Biochemist: What are we starting from? I have the target, an RbsD/FucU family protein from Neglectibacter timonensis: MLRHIPRNITPDLMDVLMRMGHGDEIVFGDANFPAESMGQRVVHAEGDTIENLLASILPFFPLDDYVEENAVLMSVVAGKGEEPAVWNKYRDLLERYDEEKAFTGFSFLSRQEFYARARTAVAVVATGEREKYSNIILKLGVVK

The starting binder is a nanobody: EVQLVESGGGLVQAGGSLRLSCVASGIILSLYIIAWYRQPPGNERDWVATIRRDIIVYADSVKGRFTVSRDNAKNTLYLQMNSLEPEDTATYYCWDSDHKIWGQGTLVTVSS

Predicted complex (target, then binder):
């Protein structure tokens, strides 16, 4: 146990984060996300929510400020549901910790496009998040 | 300025083949997430395939018929389209997902 490291940043999650380079992506999948079939590497965090994990990592995770599409959500199909309230919580966290001023709003992909993007990410974090359409992809930038 | 220029479209008979090119300037294609989309006449754009580094993912409707490749020296992305069907008729676009830049498109017409 280390001082000042959030308890929900496991050794496996930290290993992924420390190996990521500029432009690499990480996926936070909700409980229904097909992590094992999509991920190049799967990090298990089924005991936690995506919001809690983001709160723990965003203080030291710089978003890629060279591109606009650095925080990606899955679109809600018209007539198939409502935008989850948790997206507002993600926005608040992203804006709070965005020292590089890289975050200008979410980018949205269809389910098929999101899955395709997720297959190219360095890892998928399999979480216990129960909200539908709560998956998010983050793109790592550089520390300035 | 980032630009993507598609070429290689044309008229082809059903069952035929066609190879599309997307030449990029202002970026190095291999560093970014690039995709092929198509827009059938009178319809919305449909996703075709995505490439990042060496990972290529295809839409179900084109798996086994279309192949994406990249020539890094020419900064060019290719879409090899085989066993073409009339339903493949569309304007094909190259898309840079990271910069939100579309190419101008190249028209493919598949006659029966």
């Amino acid at each position: 146990m280390l001082r000042h490291i959030p308890r929900n940043i496991t050794p496996d999650l930290m290993d992924v984060l420390m190996r990521m380079g500029h432009g690499d992506e990480i996926v936070f999948g909700d409980a229904n996300f097909p992590a094992e079939s999509m991920g190049q590497r799967v990090v298990h965090a089924e005991g936690d929510t995506i919001e809690n994990l983001l709160a723990s990592i965003l203080p030291f995770f710089p978003l890629d400020d060279y591109v606009e599409e650095n925080a990606v959500l899955m679109s809600v199909v018209a007539g198939k549901g409502e935008e989850p309230a948790v997206w507002n919580k993600y926005r608040d966290l992203l804006e709070r910790y965005d020292e590089e001023k890289a975050f200008t709003g979410f980018s949205f992909l269809s389910r098929q496009e999101f899955y395709a993007r997720a297959r190219t990410a360095v890892a998928v974090v399999a979480t216990g998040e129960r909200e539908k359409y709560s998956n998010i992809i983050l793109k790592l930038g550089v520390v300035k | 300025e980032v630009q993507l220029v598609e070429s290689g479209g044309g008229l082809v008979q059903a069952g035929g083949s066609l190879r599309l090119s997307c030449v990029a300037s202002g970026i190095i294609l291999s560093l970014y997430i690039i995709a092929w989309y198509r827009q059938p006449p009178g319809n919305e754009r449909d996703w075709v395939a995505t490439i990042r580094r060496d990972i290529i993912v295809y839409a179900d409707s084109v798996k086994g018929r279309f192949t994406v490749s990249r020539d890094n020296a020419k900064n060019t992305l290719y879409l090899q389209m085989n066993s073409l069907e009339p339903e493949d008729t569309a304007t094909y676009y190259c898309w840079d997902s990271d910069h939100k830049i579309w190419g101008q498109g190249t028209l493919v017409t598949v006659s029966s």

Structural biologist: The structures and binding outcomes here are all predictions, with no measurements behind them. Numbering runs sequentially along each chain, not by an antibody scheme.

In the binder's CDR2 loop, Arg52 and Arg53 form salt bridges with target Asp24, while Ile55 and Val57 lie against the target helix carrying Thr120. In CDR3, Asp98 pairs with target Arg117 and Lys139. CDR1 rests on target Val67 and Arg117, and framework residues Tyr37 and Trp47 meet the target around Glu113.

Biochemist: What happens on changing serine 97 to aspartate in CDR3?

Structural biologist: The variant is predicted to bind worse. Ser97 only grazes target Glu69 and Arg117, and with aspartate the binder cannot be placed reliably. The arginine could attract a carboxylate and the glutamate repel it, so these contacts leave the cause open.

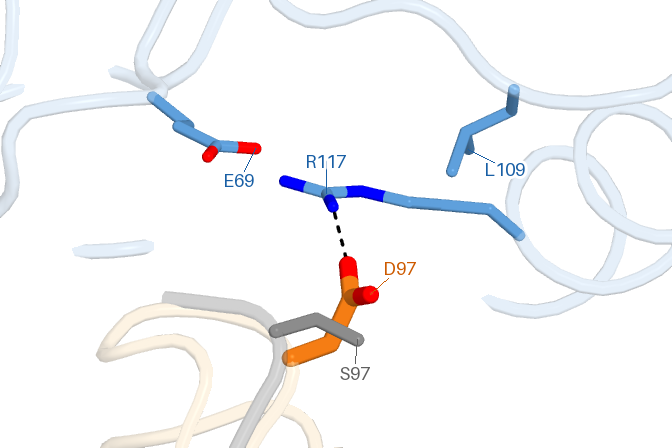
Binder serine 97 to aspartate, with the old side chain gray, the new one orange, and target Glu69, Leu109 and Arg117 blue. In every panel, a dashed line is a polar contact in that particular model; some don't hold up in repeat predictions, and the text doesn't count them.

Biochemist: And isoleucine 55 to tyrosine, in CDR2?

Structural biologist: The modelled interface deteriorates. Ile55 fits against target Gln40 and Thr120, whereas the variant has no dependable pose. An aromatic ring may suit that spot less well than a compact, branched hydrocarbon.

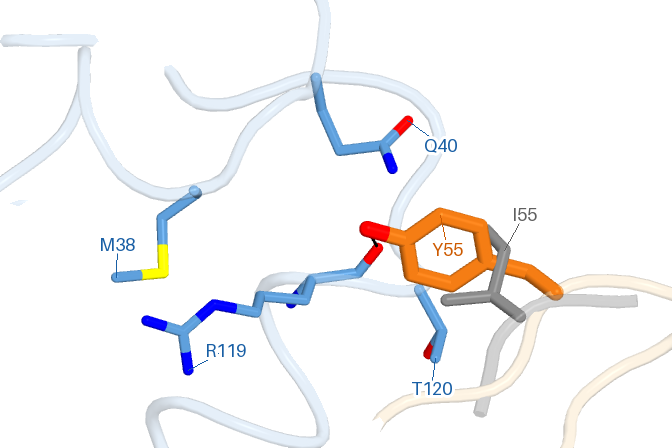
Binder isoleucine 55 to tyrosine, with target Gln40 and Thr120.

Biochemist: What about histidine 99 to asparagine, in CDR3?

Structural biologist: Predicted binding is essentially unchanged. Histidine brushes target Tyr66 and Val67, and asparagine brushes just Val67, so little seems to depend on either. The starting design remains the incumbent, the best so far and the basis for each new variant.

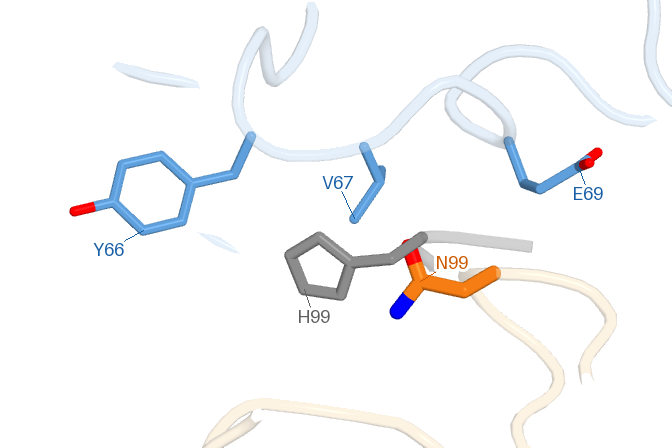
Binder histidine 99 to asparagine, with target Tyr66 and Val67.

Biochemist: Suppose tyrosine 32 to leucine, in CDR1, accompanies serine 97 to aspartate?

Structural biologist: That pair is expected to reduce affinity. Tyr32 leans on target Val67 and Ser97 skims target Glu69 and Arg117, but their replacements' contacts are uncertain. Since Asp97 is unfavorable alone, the leucine cannot be judged from this.

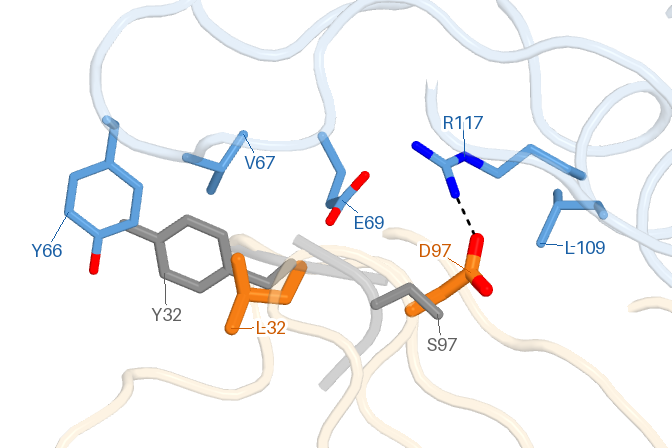
Binder tyrosine 32 to leucine and serine 97 to aspartate, with target Val67, Glu69 and Arg117.

Biochemist: How about threonine 50 to phenylalanine in CDR2, with lysine 100 to glutamine in CDR3?

Structural biologist: Together they are predicted to impair binding. Thr50 just reaches target Ala116, and Lys100 lightly meets target Glu68, Glu69 and Ser107. No convincing complex emerges afterward. Either added bulk or the loss of a positive charge near glutamates could be responsible.

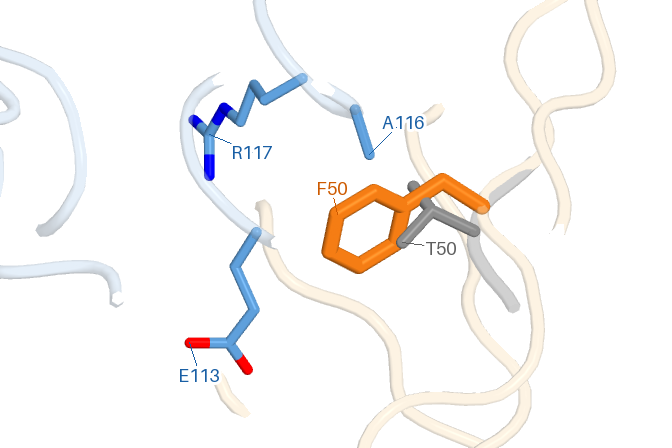
Binder threonine 50 to phenylalanine, with target Glu113, Ala116 and Arg117.

Biochemist: What does valine 57 to glutamate do in CDR2?

Structural biologist: It is expected to reduce affinity. Val57 sits against target Ala116 and Arg119, and the variant's placement is unclear. Despite the nearby arginine, partly burying a carboxylate may cost more in lost hydration than it returns.

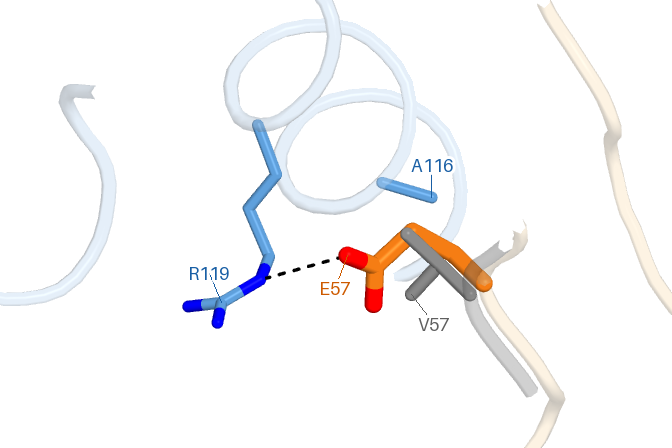
Binder valine 57 to glutamate, with target Ala116 and Arg119.

Biochemist: And arginine 52 to lysine in CDR2, together with serine 97 to aspartate?

Structural biologist: This variant is predicted to bind worse. Unlike the lightly engaged Ser97, Arg52 bridges to target Asp24 and hydrogen bonds to the target backbone at Gly23 and Thr120. No trustworthy pose shows what survives, and Asp97 alone could account for the decline.

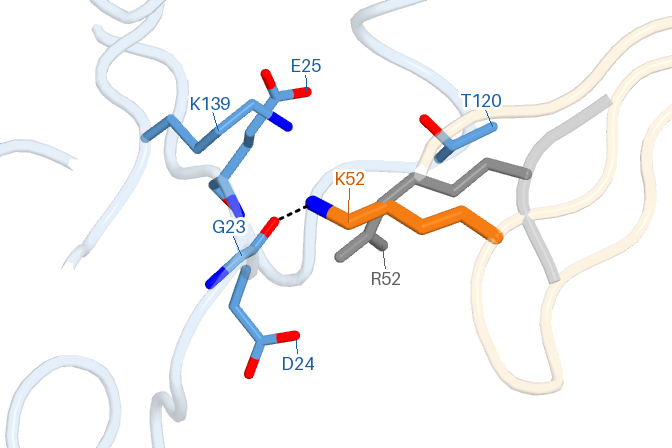
Binder arginine 52 to lysine, with target Gly23, Asp24 and Thr120.

Biochemist: What about aspartate 98 to histidine, in CDR3?

Structural biologist: The modelled interface deteriorates. Asp98 forms salt bridges with target Arg117 and Lys139, although it also lies near target Glu25. A mostly neutral histidine cannot replace that charge pairing, which may be why the variant finds no settled position.

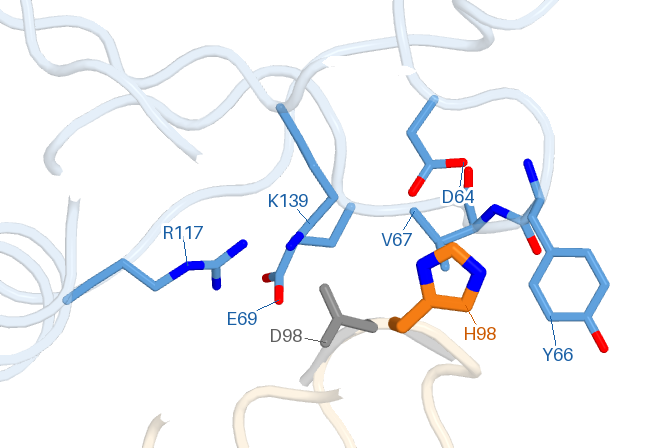
Binder aspartate 98 to histidine, overlaid on the earlier pose, with target Arg117 and Lys139.

Biochemist: How does arginine 52 to lysine fare by itself?

Structural biologist: Predicted binding holds about level, so the incumbent stays. Lysine keeps the hydrogen bond to target Gly23 and the packing against Thr120, but loses the Asp24 salt bridge and the Thr120 hydrogen bond. Binder Asp98 also loses its bridge to target Arg117, while binder Lys100 gains contact with target Glu69. A long, positive side chain seems sufficient in this setting.

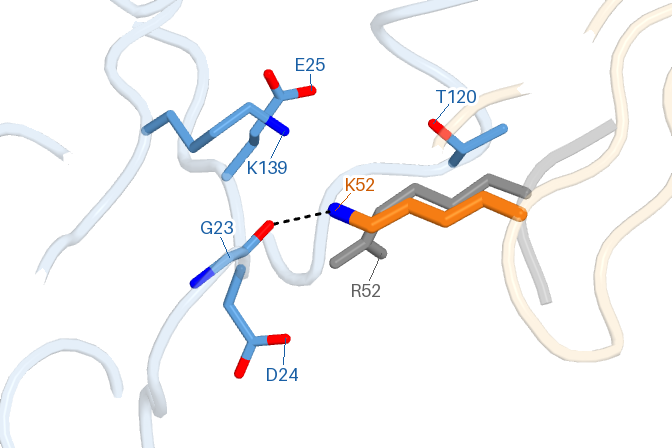
Binder arginine 52 to lysine, with target Gly23, Asp24, Thr120 and Lys139.

Biochemist: Suppose isoleucine 33 to glycine, in CDR1, accompanies serine 97 to aspartate?

Structural biologist: The variant is predicted to bind far better, and becomes the incumbent with both substitutions. Gly33 gives up the isoleucine's packing against target Arg117, and Asp97 forms a salt bridge with that arginine, which serine hardly reached. Binder Leu31 now meets target His22 and Tyr66, and binder Arg52 meets target Glu25 while losing its hydrogen bond to Gly23. Framework Trp47 loses contact with target Gln112 and Ala116.

Every Asp97 variant that retains Ile33 fares poorly, so removing that side chain plausibly gives the charges room to pair. Without a variant carrying Gly33 alone, the aspartate's share remains unknown.

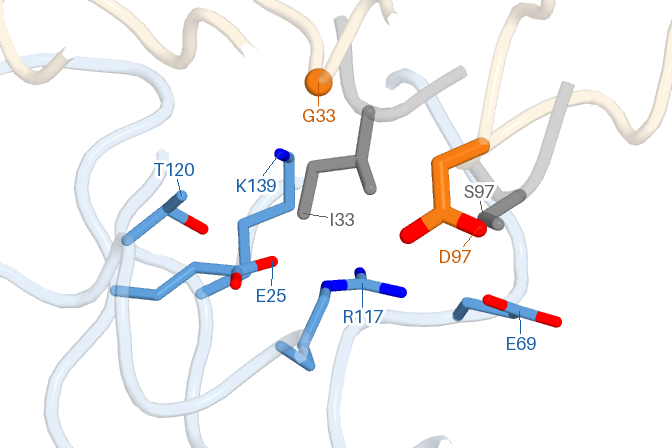
Binder isoleucine 33 to glycine and serine 97 to aspartate, with target Glu25, Glu69 and Arg117.

Biochemist: On that incumbent, what does isoleucine 55 to glutamate do?

Structural biologist: It is expected to reduce affinity sharply. Ile55 now nestles among target Gln40, Thr120 and Val122, and the variant cannot be positioned with confidence. A charged group probably makes a poor partner for the methyl groups of threonine and valine.

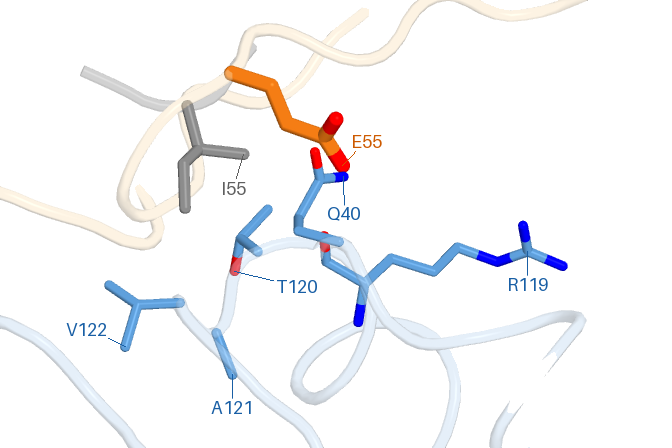
Binder isoleucine 55 to glutamate, overlaid on the earlier pose, with target Gln40, Thr120 and Val122.

Biochemist: And tyrosine 32 to leucine by itself?

Structural biologist: The modelled interface improves, and this variant takes over as incumbent. Where tyrosine rests on target Val67, leucine rests on target Tyr66. Binder Ile28 gains packing and a backbone hydrogen bond with that same tyrosine, and binder Asp98 settles against target Val67. The smaller hydrophobic side chain may let CDR1 fit more closely.

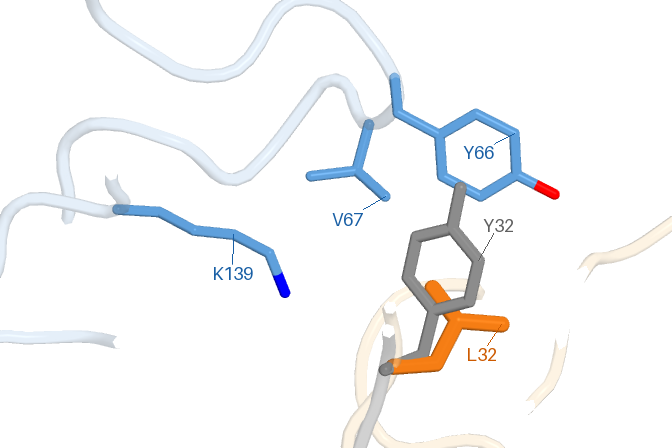
Binder tyrosine 32 to leucine, with target Tyr66 and Val67.

Biochemist: What about arginine 53 to tyrosine, in CDR2?

Structural biologist: That is predicted to impair binding severely. Arg53 lies along target Gly21 and Gly23, hydrogen bonds to the backbone of target His22 and pairs with target Asp24. Tyrosine lacks the charge and flexible reach, which probably explains the absence of a reliable pose.

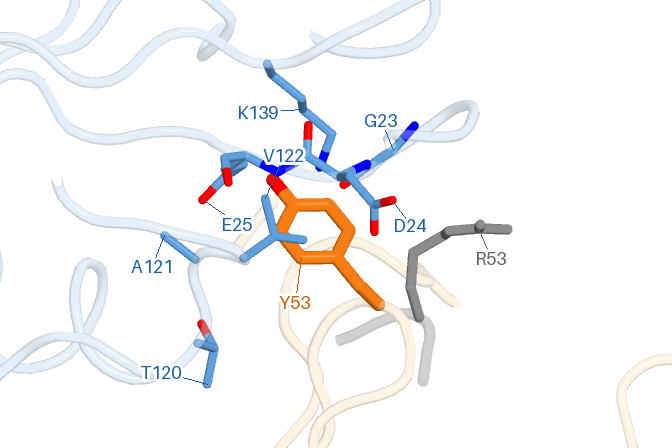
Binder arginine 53 to tyrosine, overlaid on the earlier pose, with target Gly23 and Asp24.

Biochemist: And next door, arginine 52 to leucine?

Structural biologist: The variant is predicted to bind far worse. In the incumbent, Arg52 bridges to target Glu25 and hydrogen bonds to target Thr120. Leucine can do neither, and its placement is unresolved. Those losses apparently outweigh any relief from repulsion by target Arg117 and Lys139.

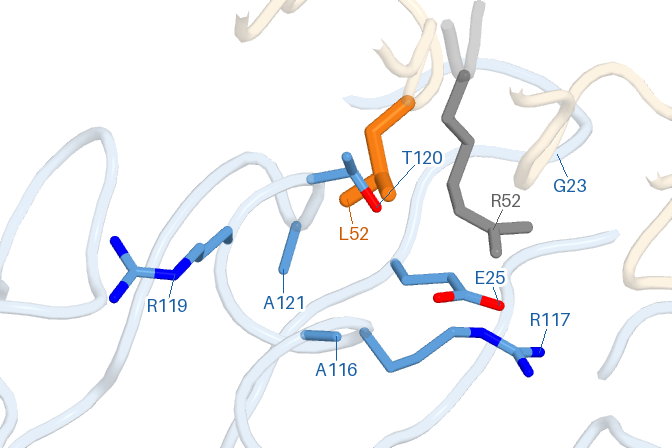
Binder arginine 52 to leucine, overlaid on the earlier pose, with target Glu25, Arg117 and Thr120.

Biochemist: How about arginine 53 to threonine with valine 57 to threonine?

Structural biologist: The modelled interface deteriorates greatly, leaving no credible pose. Thr53 is short and uncharged, so it cannot keep the salt bridge to target Asp24. Thr57 preserves valine's shape but adds a hydroxyl where valine meets target Thr120. Losing the arginine is the likelier cause, though the effects are not separated.

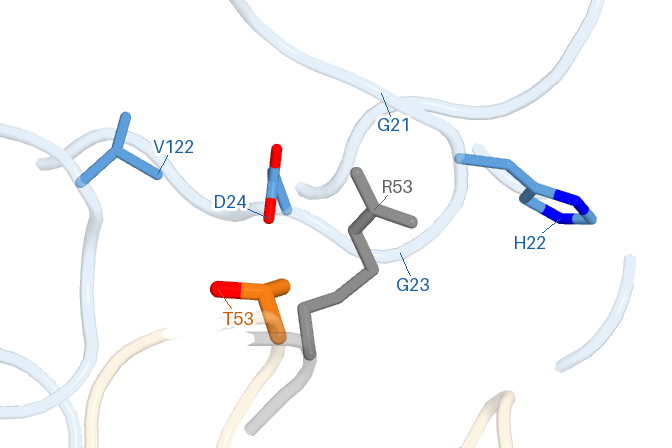
Binder arginine 53 to threonine, overlaid on the earlier pose, with target His22 and Asp24.

Biochemist: What of leucine 31 to tryptophan in CDR1, with arginine 52 to tyrosine?

Structural biologist: They are expected to reduce affinity steeply. Leu31 fits against target His22 and Tyr66, its backbone hydrogen bonding to target Lys139, while Arg52 pairs with target Glu25. The new contacts cannot be assigned reliably. Tryptophan may crowd its site and tyrosine removes a charge, so either could contribute.

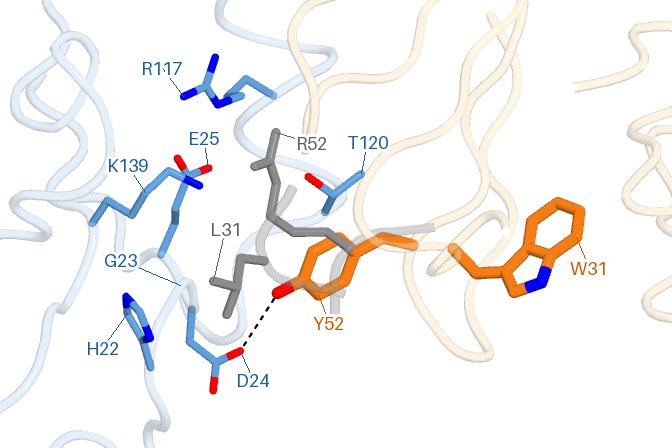
Binder leucine 31 to tryptophan and arginine 52 to tyrosine, with target His22, Glu25 and Lys139.

Biochemist: And isoleucine 55 to threonine?

Structural biologist: It is predicted to bind worse, so the incumbent stands. Threonine still touches target Gln40 and Thr120 but no longer reaches Val122. Branching alone seems insufficient without isoleucine's longer nonpolar arm.

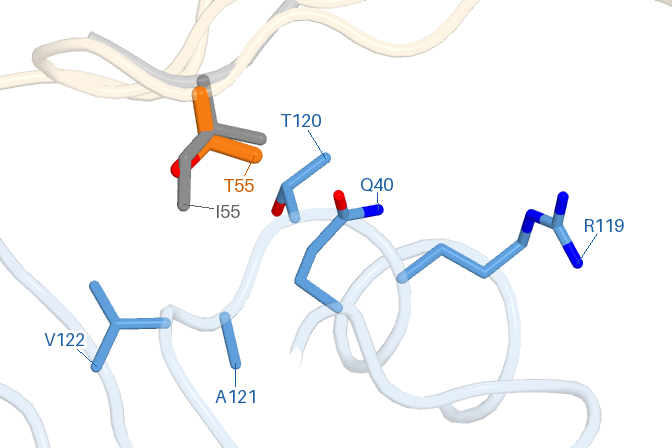
Binder isoleucine 55 to threonine, with target Gln40, Thr120 and Val122.

Biochemist: Which design comes out best overall?

Structural biologist: The one combining tyrosine 32 to leucine, isoleucine 33 to glycine and serine 97 to aspartate. Its interface is confidently modelled, and it is predicted to bind far better than the start. Its sequence is: EVQLVESGGGLVQAGGSLRLSCVASGIILSLLGIAWYRQPPGNERDWVATIRRDIIVYADSVKGRFTVSRDNAKNTLYLQMNSLEPEDTATYYCWDDDHKIWGQGTLVTVSS

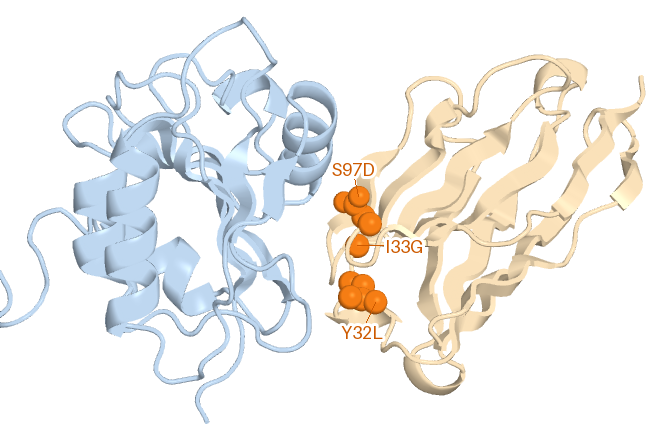
The whole final complex, with the target pale blue, the binder pale orange and side chains that differ from the start as orange spheres.

Biochemist: So what does this target want from a binder?

Structural biologist: The predictions favor complementary charges flanked by compact hydrophobic residues. Binder positions 52 and 53 suit long, positive side chains facing target Glu25 and Asp24, with lysine tolerated at 52 in the starting design. Binder Asp98 answers target Arg117 and Lys139, and binder Asp97 joins it at that arginine when position 33 is glycine. Leucines at binder positions 31 and 32 cover target Tyr66, while binder Ile55 and Val57 cover the surface around target Thr120.

The predictions argue against uncharged replacements at binder positions 52, 53 and 98, glutamate at 55 or 57, tyrosine or threonine at 55, and Asp97 while Ile33 remains. A substitution that is unfavorable alone can still belong in the favored design once its surroundings change.